The target is urease subunit gamma 2 from Brucella abortus.

Target sequence: MHLTPREFDKLVIHMLSDVALKRKNKGLKLNHPEAVAVLSAYVLDGAREGKTVEEVMDGARSVLKADDVMDGVPDLLPLIQVEAVFSDGSRLVSLHNPIT

Starting antibody Fv, numbered sequentially along each chain: VH: EVQLVESGGGLVQPGGSLRLSCAASGFIFSYVTMNWVRQAPGKGLEWVGEIKPKSNSYTTHYAESVKGRFTISRDDSKNSLYLQMNSLKTEDTAVYYCARQFYYKLAGVRVSLGADPWGQGTTVTVSS VL: DIVMTQTPLSLSVTPGQPASISCKSSQSLLDGSYGNLLNWVLQKPGQSPQRLIYEATIRDSGVPDRFSGSGSGTDFTLKISRVEAEDVGVYYCMQDLNGFTFGQGTKLEIK

Computed backbone of the complex, before any changes:
């Protein structure tokens, strides 16, 4: 029943991402924390699936578009950094301007 | 596009008062810390003060040189930052800039913007 | 108060040659959440300040790769690998860990 801090953080990210994607599928625009969670969950899932850092960084650019988020959200997301475990070790993934 | 536009500068006598404004657009103003920075003629940059967002209770901090004379406020409904300057001195003559600052963390994930952008500046001249 | 000390205060550089500016802080700028909160800002003649580098090493969008930042804790460096005429102006290091504090500025000129 005990979660480590890192396990709890991943749970928070994935739960918020799931809620956010349900909202997006209903046509709602995402707020800033929701956009952060969706992008971060994509990175975590890509690492778990065995993708490289480069594949995850490239694919992340297609996850959310400006129309998917509330006005002003993209301008407050110039750099997002997510630590994830890849097949070759723990890596910090940096996404620059991921919403276009 | 993200823009910060300062206004309200002008000529004022020592001991006078002036109110500067900074109009923000293109981002979520209510999320960010806002700063005032000034530059006296021919001198370097000097921090004046900051005002935190609502999530930090709008807390303000000031440089020692302006404490008790200057007051920073904001109106999130108007996307506007203000600097009330009282008891002005000739040393307060400068170009005044506003600047945005933003850092955010969610469950170990970090978002970094830092101190950017800066406005174009508004000139305050304090002279007899 | 965090004091920022910048050296040199003036540089005169032949075009195409490198330039280096040092910045030292009186306290560590390393934040546990966001890394080193050190910025490099350029003020070109007659213009408002513009940021070049944040978090000690990250170039802003549109900044040429001849600019690089390095350092950690209290000691930081801005390097320009090949100085161009458009690089003239005053360079400031700036901490944003606790308010803003600026170095004295380094005036870069072409000789």
């Amino acid at each position: 029943m005990h979660l480590t801090p890192r396990e709890f953080d991943k749970l928070v990210i994935h739960m918020l991402s799931d809620v956010a994607l349900k909202r997006k599928n209903k046509g709602l625009k995402l707020n800033h924390p929701e956009a952060v969670a969706v992008l971060s969950a994509y990175v975590l899932d890509g690492a778990r699936e065995g993708k490289t850092v480069e594949e995850v960084m490239d694919g992340a650019r297609s996850v959310l578009k400006a129309d998917d988020v509330m006005d002003g959200v993209p301008d407050l997301l110039p750099l997002i950094q997510v630590e994830a475990v890849f097949s070759d070790g723990s890596r910090l993934v940096s996404l620059h301007n991921p919403i276009t | 596009e993200v823009q910060l536009v300062e206004s309200g500068g002008g000529l004022v006598q020592p001991g006078g008062s002036l109110r500067l404004s900074c109009a923000a657009s293109g981002f979520i103003f209510s999320y960010v810390t806002m700063n005032w920075v000034r530059q006296a003629p021919g001198k370097g940059l000097e921090w004046v003060g900051e005002i935190k967002p609502k999530s930090n209770s709008y807390t303000t901090h000031y440089a020692e040189s302006v404490k008790g004379r200057f007051t920073i406020s904001r109106d999130d409904s108007k996307n506007s930052l203000y600097l009330q300057m009282n008891s002005l001195k000739t040393e307060d003559t400068a170009v005044y800039y506003c600047a945005r600052q933003f850092y955010y963390k969610l469950a170990g994930v970090r978002v970094s913007l830092g101190a950017d952008p800066w406005g174009q500046g508004t000139t305050v001249t304090v002279s007899s | 108060d965090i004091v920022m000390t910048q050296t040199p205060l003036s540089l005169s550089v032949t075009p195409g040659q490198p330039a280096s500016i040092s910045c030292k802080s009186s306290q560590s700028l390393l934040d546990g959440s966001y890394g080193n909160l050190l910025n490099w800002v350029l003020q070109k003649p007659g213009q408002s300040p513009q940021r070049l580098i944040y978090e000690a090493t990250i170039r802003d969008s549109g900044v040429p790769d001849r600019f690089s930042g390095s350092g950690s804790g209290t000691d930081f460096t801005l390097k320009i690998s090949r100085v161009e005429a458009e690089d003239v102006g005053v360079y400031y290091c700036m901490q944003d860990l606790n308010g803003f504090t600026f170095g004295q500025g380094t005036k870069l000129e072409i000789k």

All structures and binding effects here are computed by a model, and none is measured.

## Variant 1: VH 27, 108 and 111

VH changes F to N at position 27, G to R at position 108 and V to F at position 111. Predicted affinity falls sharply. In the starting design, VH V111 in CDR-H3 nestles among the target's hydrophobic V36, L77 and I80. A phenyl ring may be too bulky there, but the variant yields no reliable complex to inspect.

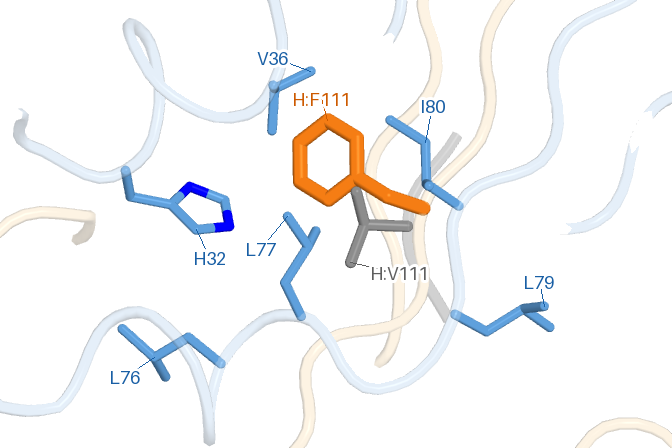
VH V to F at position 111 near target V36, L77 and I80, with the old side chain gray, the new one orange and the target's residues blue. Dashes in these pictures mark polar contacts in a single prediction; the discussion ignores those that don't recur across predictions.

## Variant 2: VH 26, 31 and 112

VH takes G to N at position 26, Y to D at position 31 and S to V at position 112. Predicted binding is about level, so the starting design remains the incumbent. The pose shifts, and VH D31 loses tyrosine's contacts with target H32 and L76. VH V112 keeps the backbone hydrogen bond to target L79 and adds packing there, perhaps compensating.

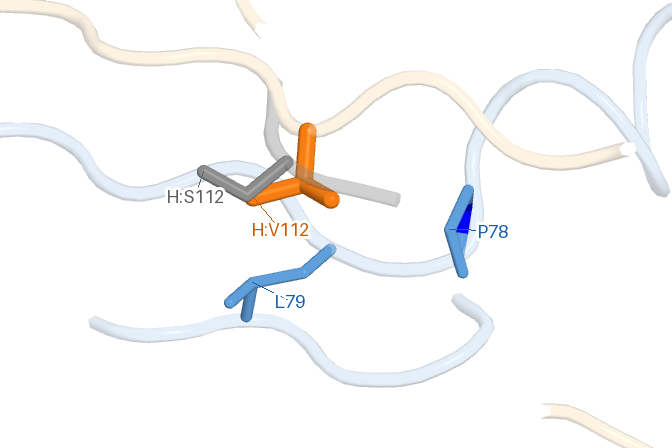
VH S to V at position 112 beside target P78 and L79.

## Variant 3: VH 111 and 112, VL 58

VH changes V to M at position 111 and S to F at position 112, and VL changes I to Y at position 58. The variant is far less likely to bind, by the model. No dependable pose emerges. Larger side chains may crowd the close fit of CDR-H3 along target L77, L79 and I80.

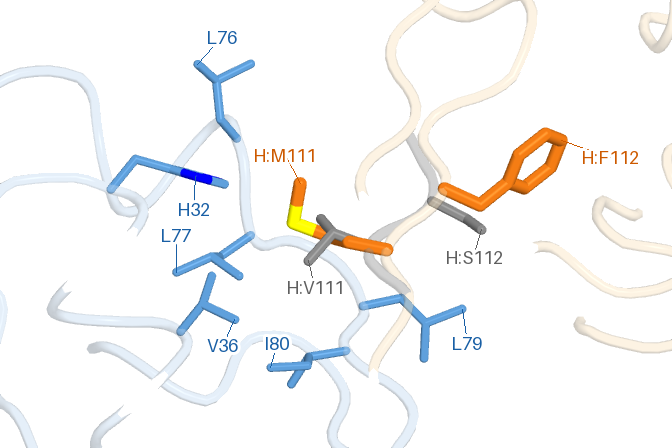
VH V to M at position 111 and S to F at position 112 near target V36, L77, L79 and I80.

## Variant 4: VH 106, 107 and 113

The VH mutations are L to F at position 106, A to L at position 107 and L to T at position 113. They are predicted to diminish binding. VH L106 lies against target I13, V36 and A37, whereas phenylalanine finds no lasting contact. The other mutated positions keep their partners, so a poorly fitting ring is a plausible cause.

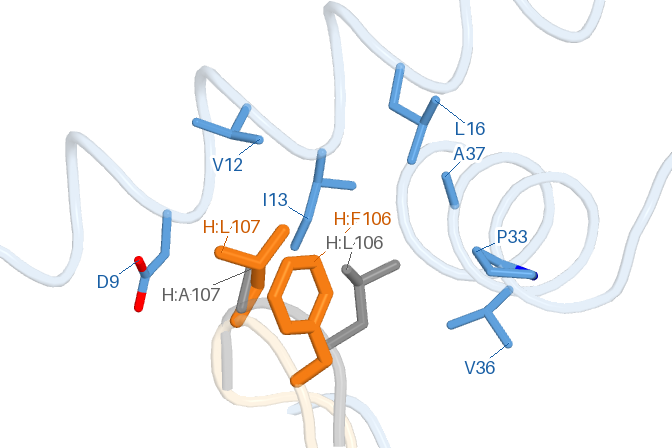
VH L to F at position 106 and A to L at position 107 near target D9, I13 and V36.

## Variant 5: VH 106, 110 and 113

VH takes L to M at position 106, R to Y at position 110 and L to H at position 113. The result is a predicted loss. VH Y110 keeps the backbone pairing with target Q81 but lacks arginine's additional hydrogen bond and packing. VH M106 trades target I13 for L16, and a new hydrogen bond from VH H113 to the backbone of target D75 apparently cannot compensate.

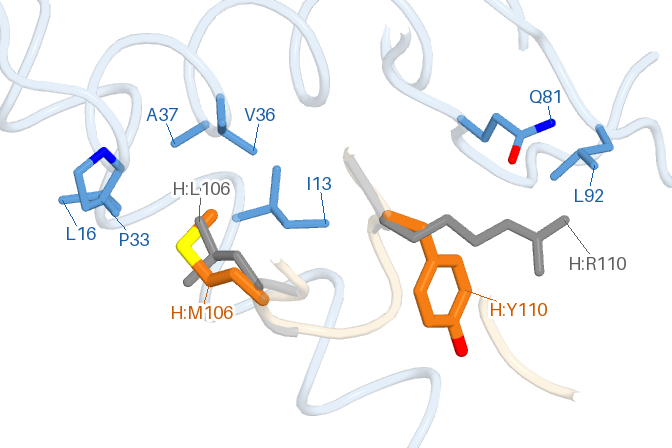
VH L to M at position 106 and R to Y at position 110 near target I13, L16 and Q81.

## Variant 6: VH 104, VL 30 and 96

VH changes Y to F at position 104, while VL changes L to V at position 30 and D to T at position 96. Predicted affinity drops steeply. The VH ring still meets target H32, P33 and V36, and neither VL position steadily touches the target before or after. These direct contacts do not explain the loss.

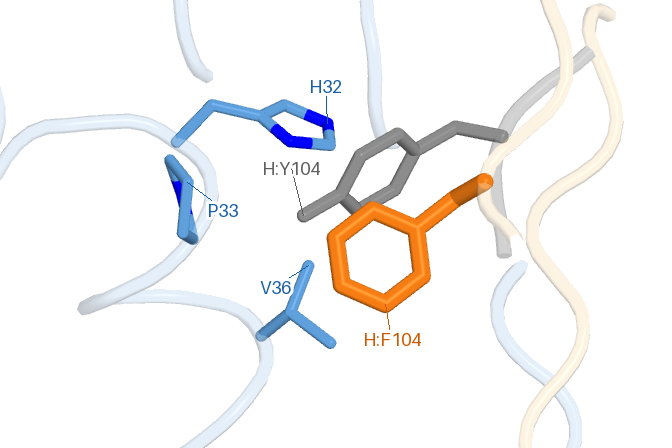
VH Y to F at position 104 beside target H32, P33 and V36.

## Variant 7: VH 107, 109 and 111

VH takes A to Y at position 107, V to A at position 109 and V to F at position 111. This variant is predicted to bind much worse. The model cannot place it reliably. Alanine probably underfills the space VH V109 occupies among target I13, S40, I80 and V82, while the new rings may overfill neighboring sites.

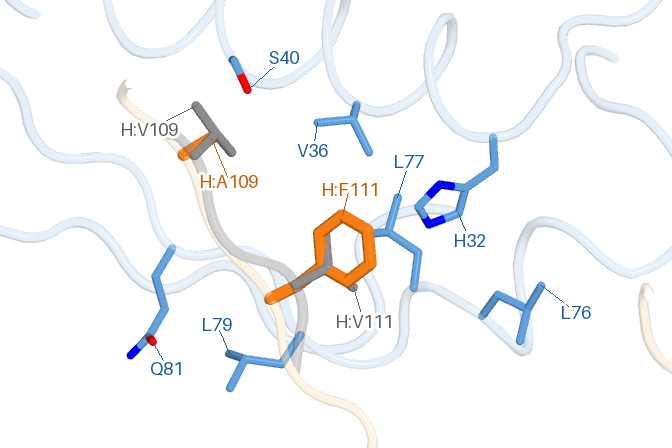
VH V to A at position 109 and V to F at position 111 near target V36, S40 and L77.

## Variant 8: VL 33, 34 and 58

VL changes S to N at position 33, Y to F at position 34 and I to N at position 58. Predicted affinity rises, and this becomes the incumbent. VL positions 33 and 34 make no lasting target contact, and VL N58, like isoleucine, only grazes target L79 and H96. The benefit may be indirect, since VH L106, V109 and S112 gain packing against target L16, V36 and L79, respectively.

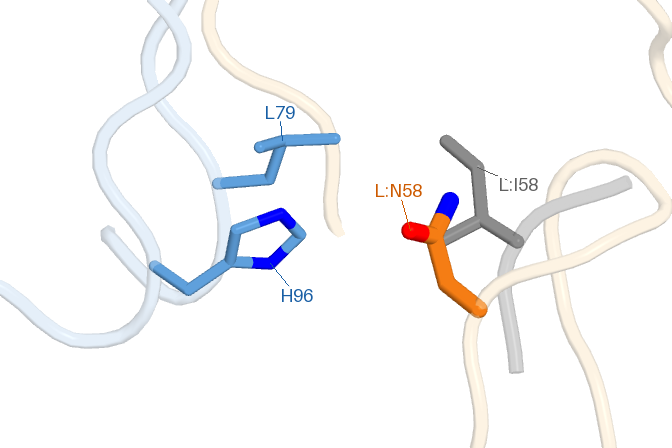
VL I to N at position 58 near target L79 and H96.

## Variant 9: VH 31 and 102, VL 30

VH takes Y to L at position 31 and F to Y at position 102, and VL takes L to R at position 30. Predicted affinity hardly moves, so the incumbent stays. Both VH positions retain contact with target H32 and L76, while VL R30 has no steady partner. Tyrosine adds a hydroxyl, and VH Y102 now hydrogen-bonds to target H32, without a net gain for this combination.

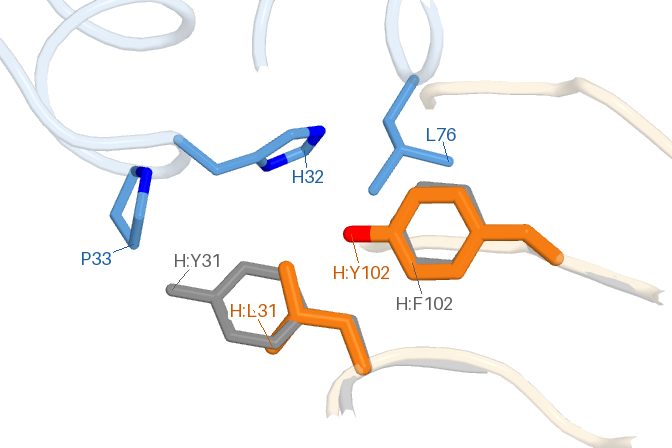
VH Y to L at position 31 and F to Y at position 102 near target H32, P33 and L76.

## Variant 10: VH 31 and 102, VL 96

VH again takes Y to L at position 31 and F to Y at position 102, now with VL D to T at position 96. The predicted loss is large. The hydrogen bond to target H32 forms again, but VH V111, S112 and L113 lose packing against target I80, L79 and L76, respectively. Variant 6 shares this VL mutation, suggesting that VL D96 supports the binding loops without itself gripping the target.

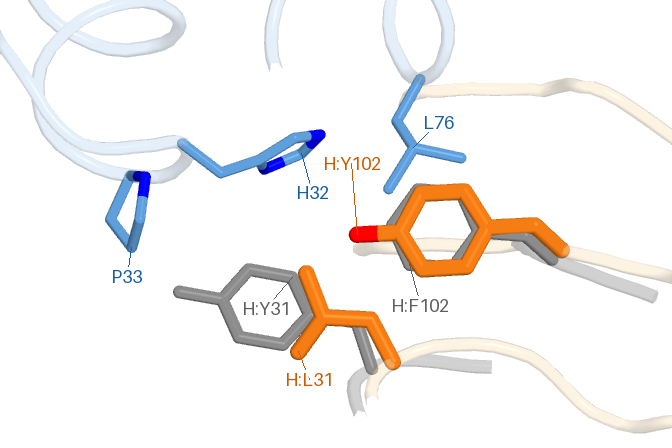
VH Y to L at position 31 and F to Y at position 102 beside target H32, P33 and L76.

## Variant 11: VH 106, 109 and 111

VH changes L to V at position 106, V to N at position 109 and V to F at position 111. By the model, binding becomes much less likely. As with every earlier enlargement of VH V111, no trustworthy pose results. Polar asparagine may also be ill suited to replace VH V109 among target I13, V36, I80 and V82.

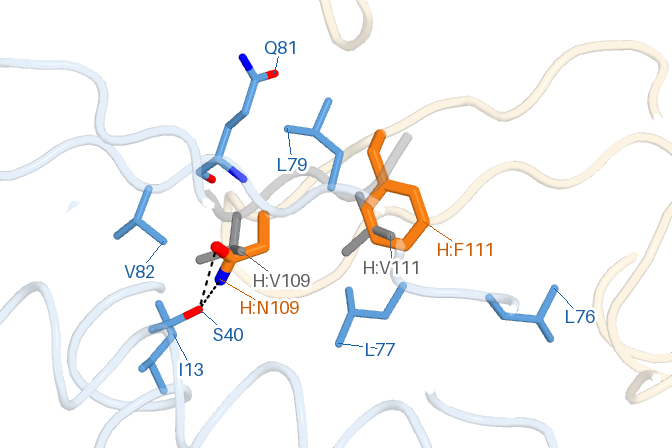
VH V to N at position 109 and V to F at position 111 near target I13, L77 and V82.

## Variant 12: VH 28, 108 and 110

VH takes I to K at position 28, G to H at position 108 and R to Q at position 110. Predicted affinity falls. VH H108 reaches target R6, D9 and K10, where glycine offers little. However, VH K28 loses target G72, VH Q110 loses target L92, and VH V109 leaves target I13 and V36. Contact with a charged surface may be a poor trade for hydrophobic packing.

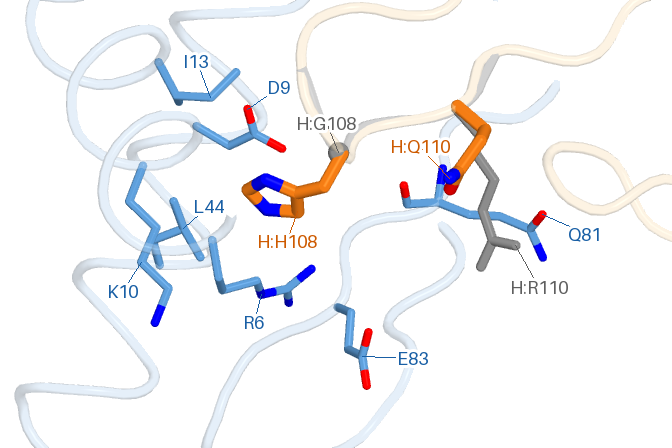
VH G to H at position 108 and R to Q at position 110 near target R6, D9, K10 and Q81.

## Variant 13: VH 27, 102 and 110

The VH mutations are F to H at position 27, F to V at position 102 and R to N at position 110. They are predicted to diminish binding greatly. VH V102 loses the ring's contacts with target H32 and L76, probably because it is too short. VH N110 retains only the backbone bond to target Q81, while VH H27 settles against target N31 and M70.

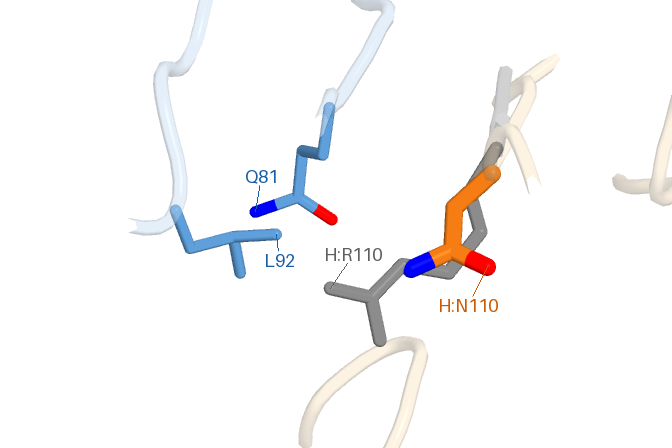
VH R to N at position 110 near target Q81 and L92.

## Variant 14: VH 100, 108 and 110

VH changes R to H at position 100, G to Q at position 108 and R to Y at position 110. The variant is predicted to bind worse. The salt bridge from VH R100 to target D75 disappears with the shorter, mostly neutral histidine, and the pose shifts. These changes may outweigh the new hydrogen bonds between VH Q108 and target E83.

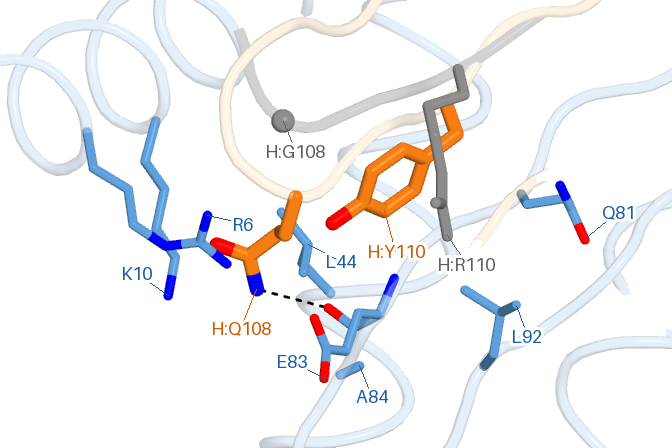
VH G to Q at position 108 and R to Y at position 110 near target K10, Q81, E83 and L92.

## Variant 15: VH 55 and 107, VL 58

VH takes S to A at position 55 and A to P at position 107, and VL reverts N to I at position 58. Predicted binding is essentially unchanged, and the incumbent stands. VH P107 keeps target D9 but loses I13, and VH L106 sheds packing. A new backbone bond between VH G108 and target E83 may balance this.

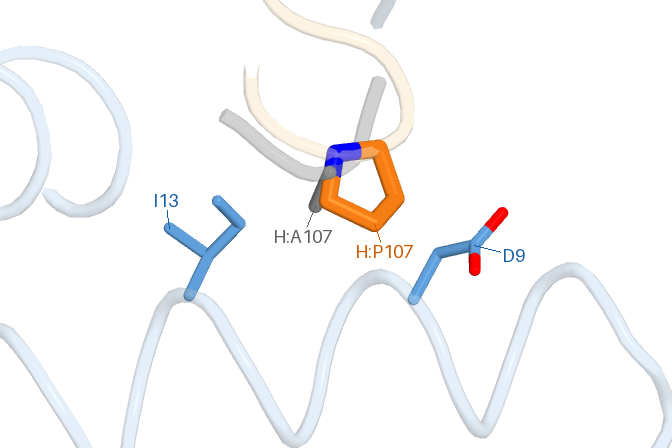
VH A to P at position 107 near target D9 and I13.

## Variant 16: VL 34, 38 and 58

VL changes F to Y at position 34, L to F at position 38 and N to I at position 58. A predicted loss follows. Contacts at the mutated positions stay marginal or absent, but VH S112 and VL Y54 both stop packing against target L79. As in variant 8, which this partly undoes, VL seems to act indirectly.

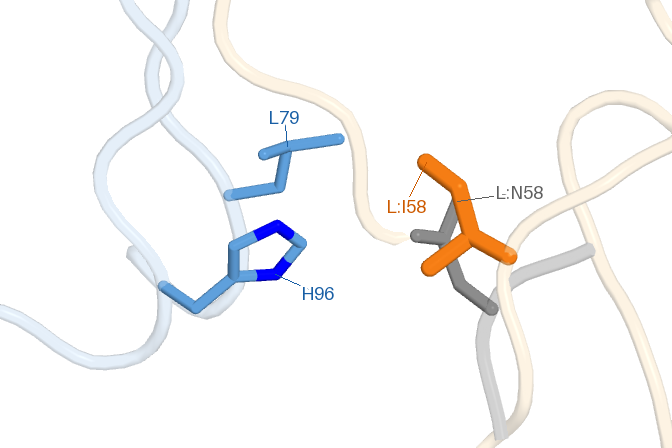
VL N to I at position 58 near target L79 and H96.

## Variant 17: VH 31 and 102, VL 37

VH takes Y to L at position 31 and F to Y at position 102, with VL L to Y at position 37. The combination is predicted to boost binding and becomes the incumbent. VH L31 keeps target L76, and VH Y102 hydrogen-bonds to target H32. VH G108 and VL N33 gain hydrogen bonds to target E83, though VH L106 and A107 lose some packing. The same VH pair brings no gain in variants 9 and 10, so VL Y37, which has no steady target contact, may help by positioning nearby loops.

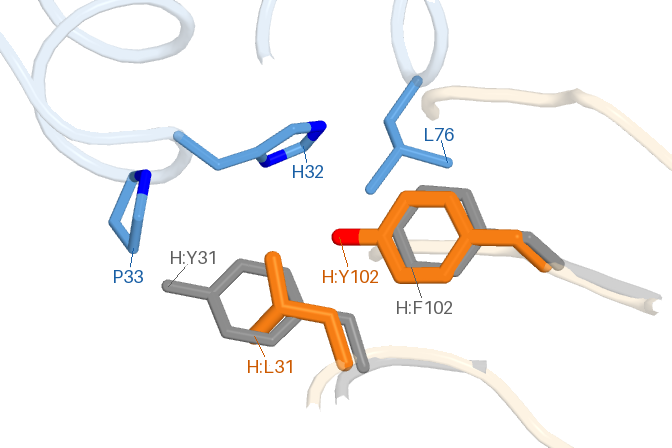
VH Y to L at position 31 and F to Y at position 102 with target H32, P33 and L76.

## Variant 18: VH 107, VL 60 and 98

VH changes A to P at position 107, while VL changes D to S at position 60 and N to D at position 98. This is a predicted gain, and the mutations are kept. VH P107 rests on target D9 as alanine does, VH L106 loses target I13, and neither VL position engages the target. The contacts leave the gain unexplained. Proline may stiffen the loop, though it comes with no net benefit in variant 15.

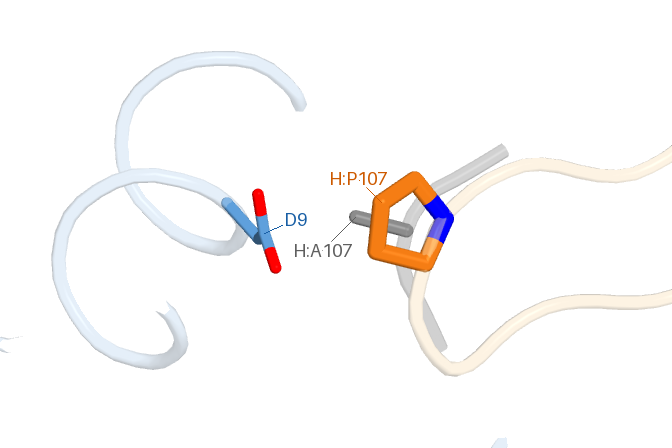
VH A to P at position 107 beside target D9.

## What the predictions favor

The best design is variant 18, which also carries the mutations of variants 8 and 17 and is predicted to bind far better than the start.

Final sequence: VH: EVQLVESGGGLVQPGGSLRLSCAASGFIFSLVTMNWVRQAPGKGLEWVGEIKPKSNSYTTHYAESVKGRFTISRDDSKNSLYLQMNSLKTEDTAVYYCARQYYYKLPGVRVSLGADPWGQGTTVTVSS VL: DIVMTQTPLSLSVTPGQPASISCKSSQSLLDGNFGNYLNWVLQKPGQSPQRLIYEATNRSSGVPDRFSGSGSGTDFTLKISRVEAEDVGVYYCMQDLDGFTFGQGTKLEIK

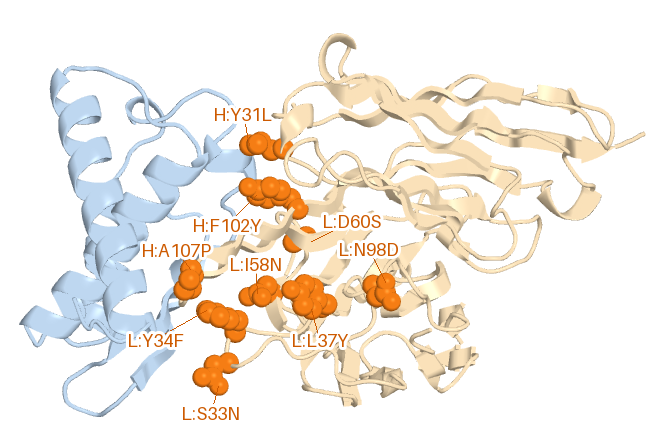
The whole final complex, with the target pale blue, the binder pale orange and side chains that differ from the start as orange spheres.

The predictions favor a CDR-H3 that pairs with the target's strand, backbone to backbone: VH G108 with target E83, VH R110 with target Q81, and VH S112 with target L79. Between these, compact hydrophobic side chains suit VH 109, against target I80 and V82, and VH 111, against target V36, L77 and I80.

Around target H32, the model favors aromatic rings at VH 102 and 104. Aliphatic residues at VH 28, 31 and 32 cover target L76, and the positive VH R100 pairs with target D75. In the final complex, polar VL N33 and N58 hydrogen-bond to target E83 and H96, respectively. Aromatic VL F34 lies against target Q81 and L92, and VL Y54 against target L79.

The predictions disfavor enlarging VH V111, making VH V109 smaller or polar, and replacing VH R100, VH R110 or VL D96. Each of these changes comes bundled with others, so the recurring losses at VH 110, VH 111 and VL 96 are the firmest warnings.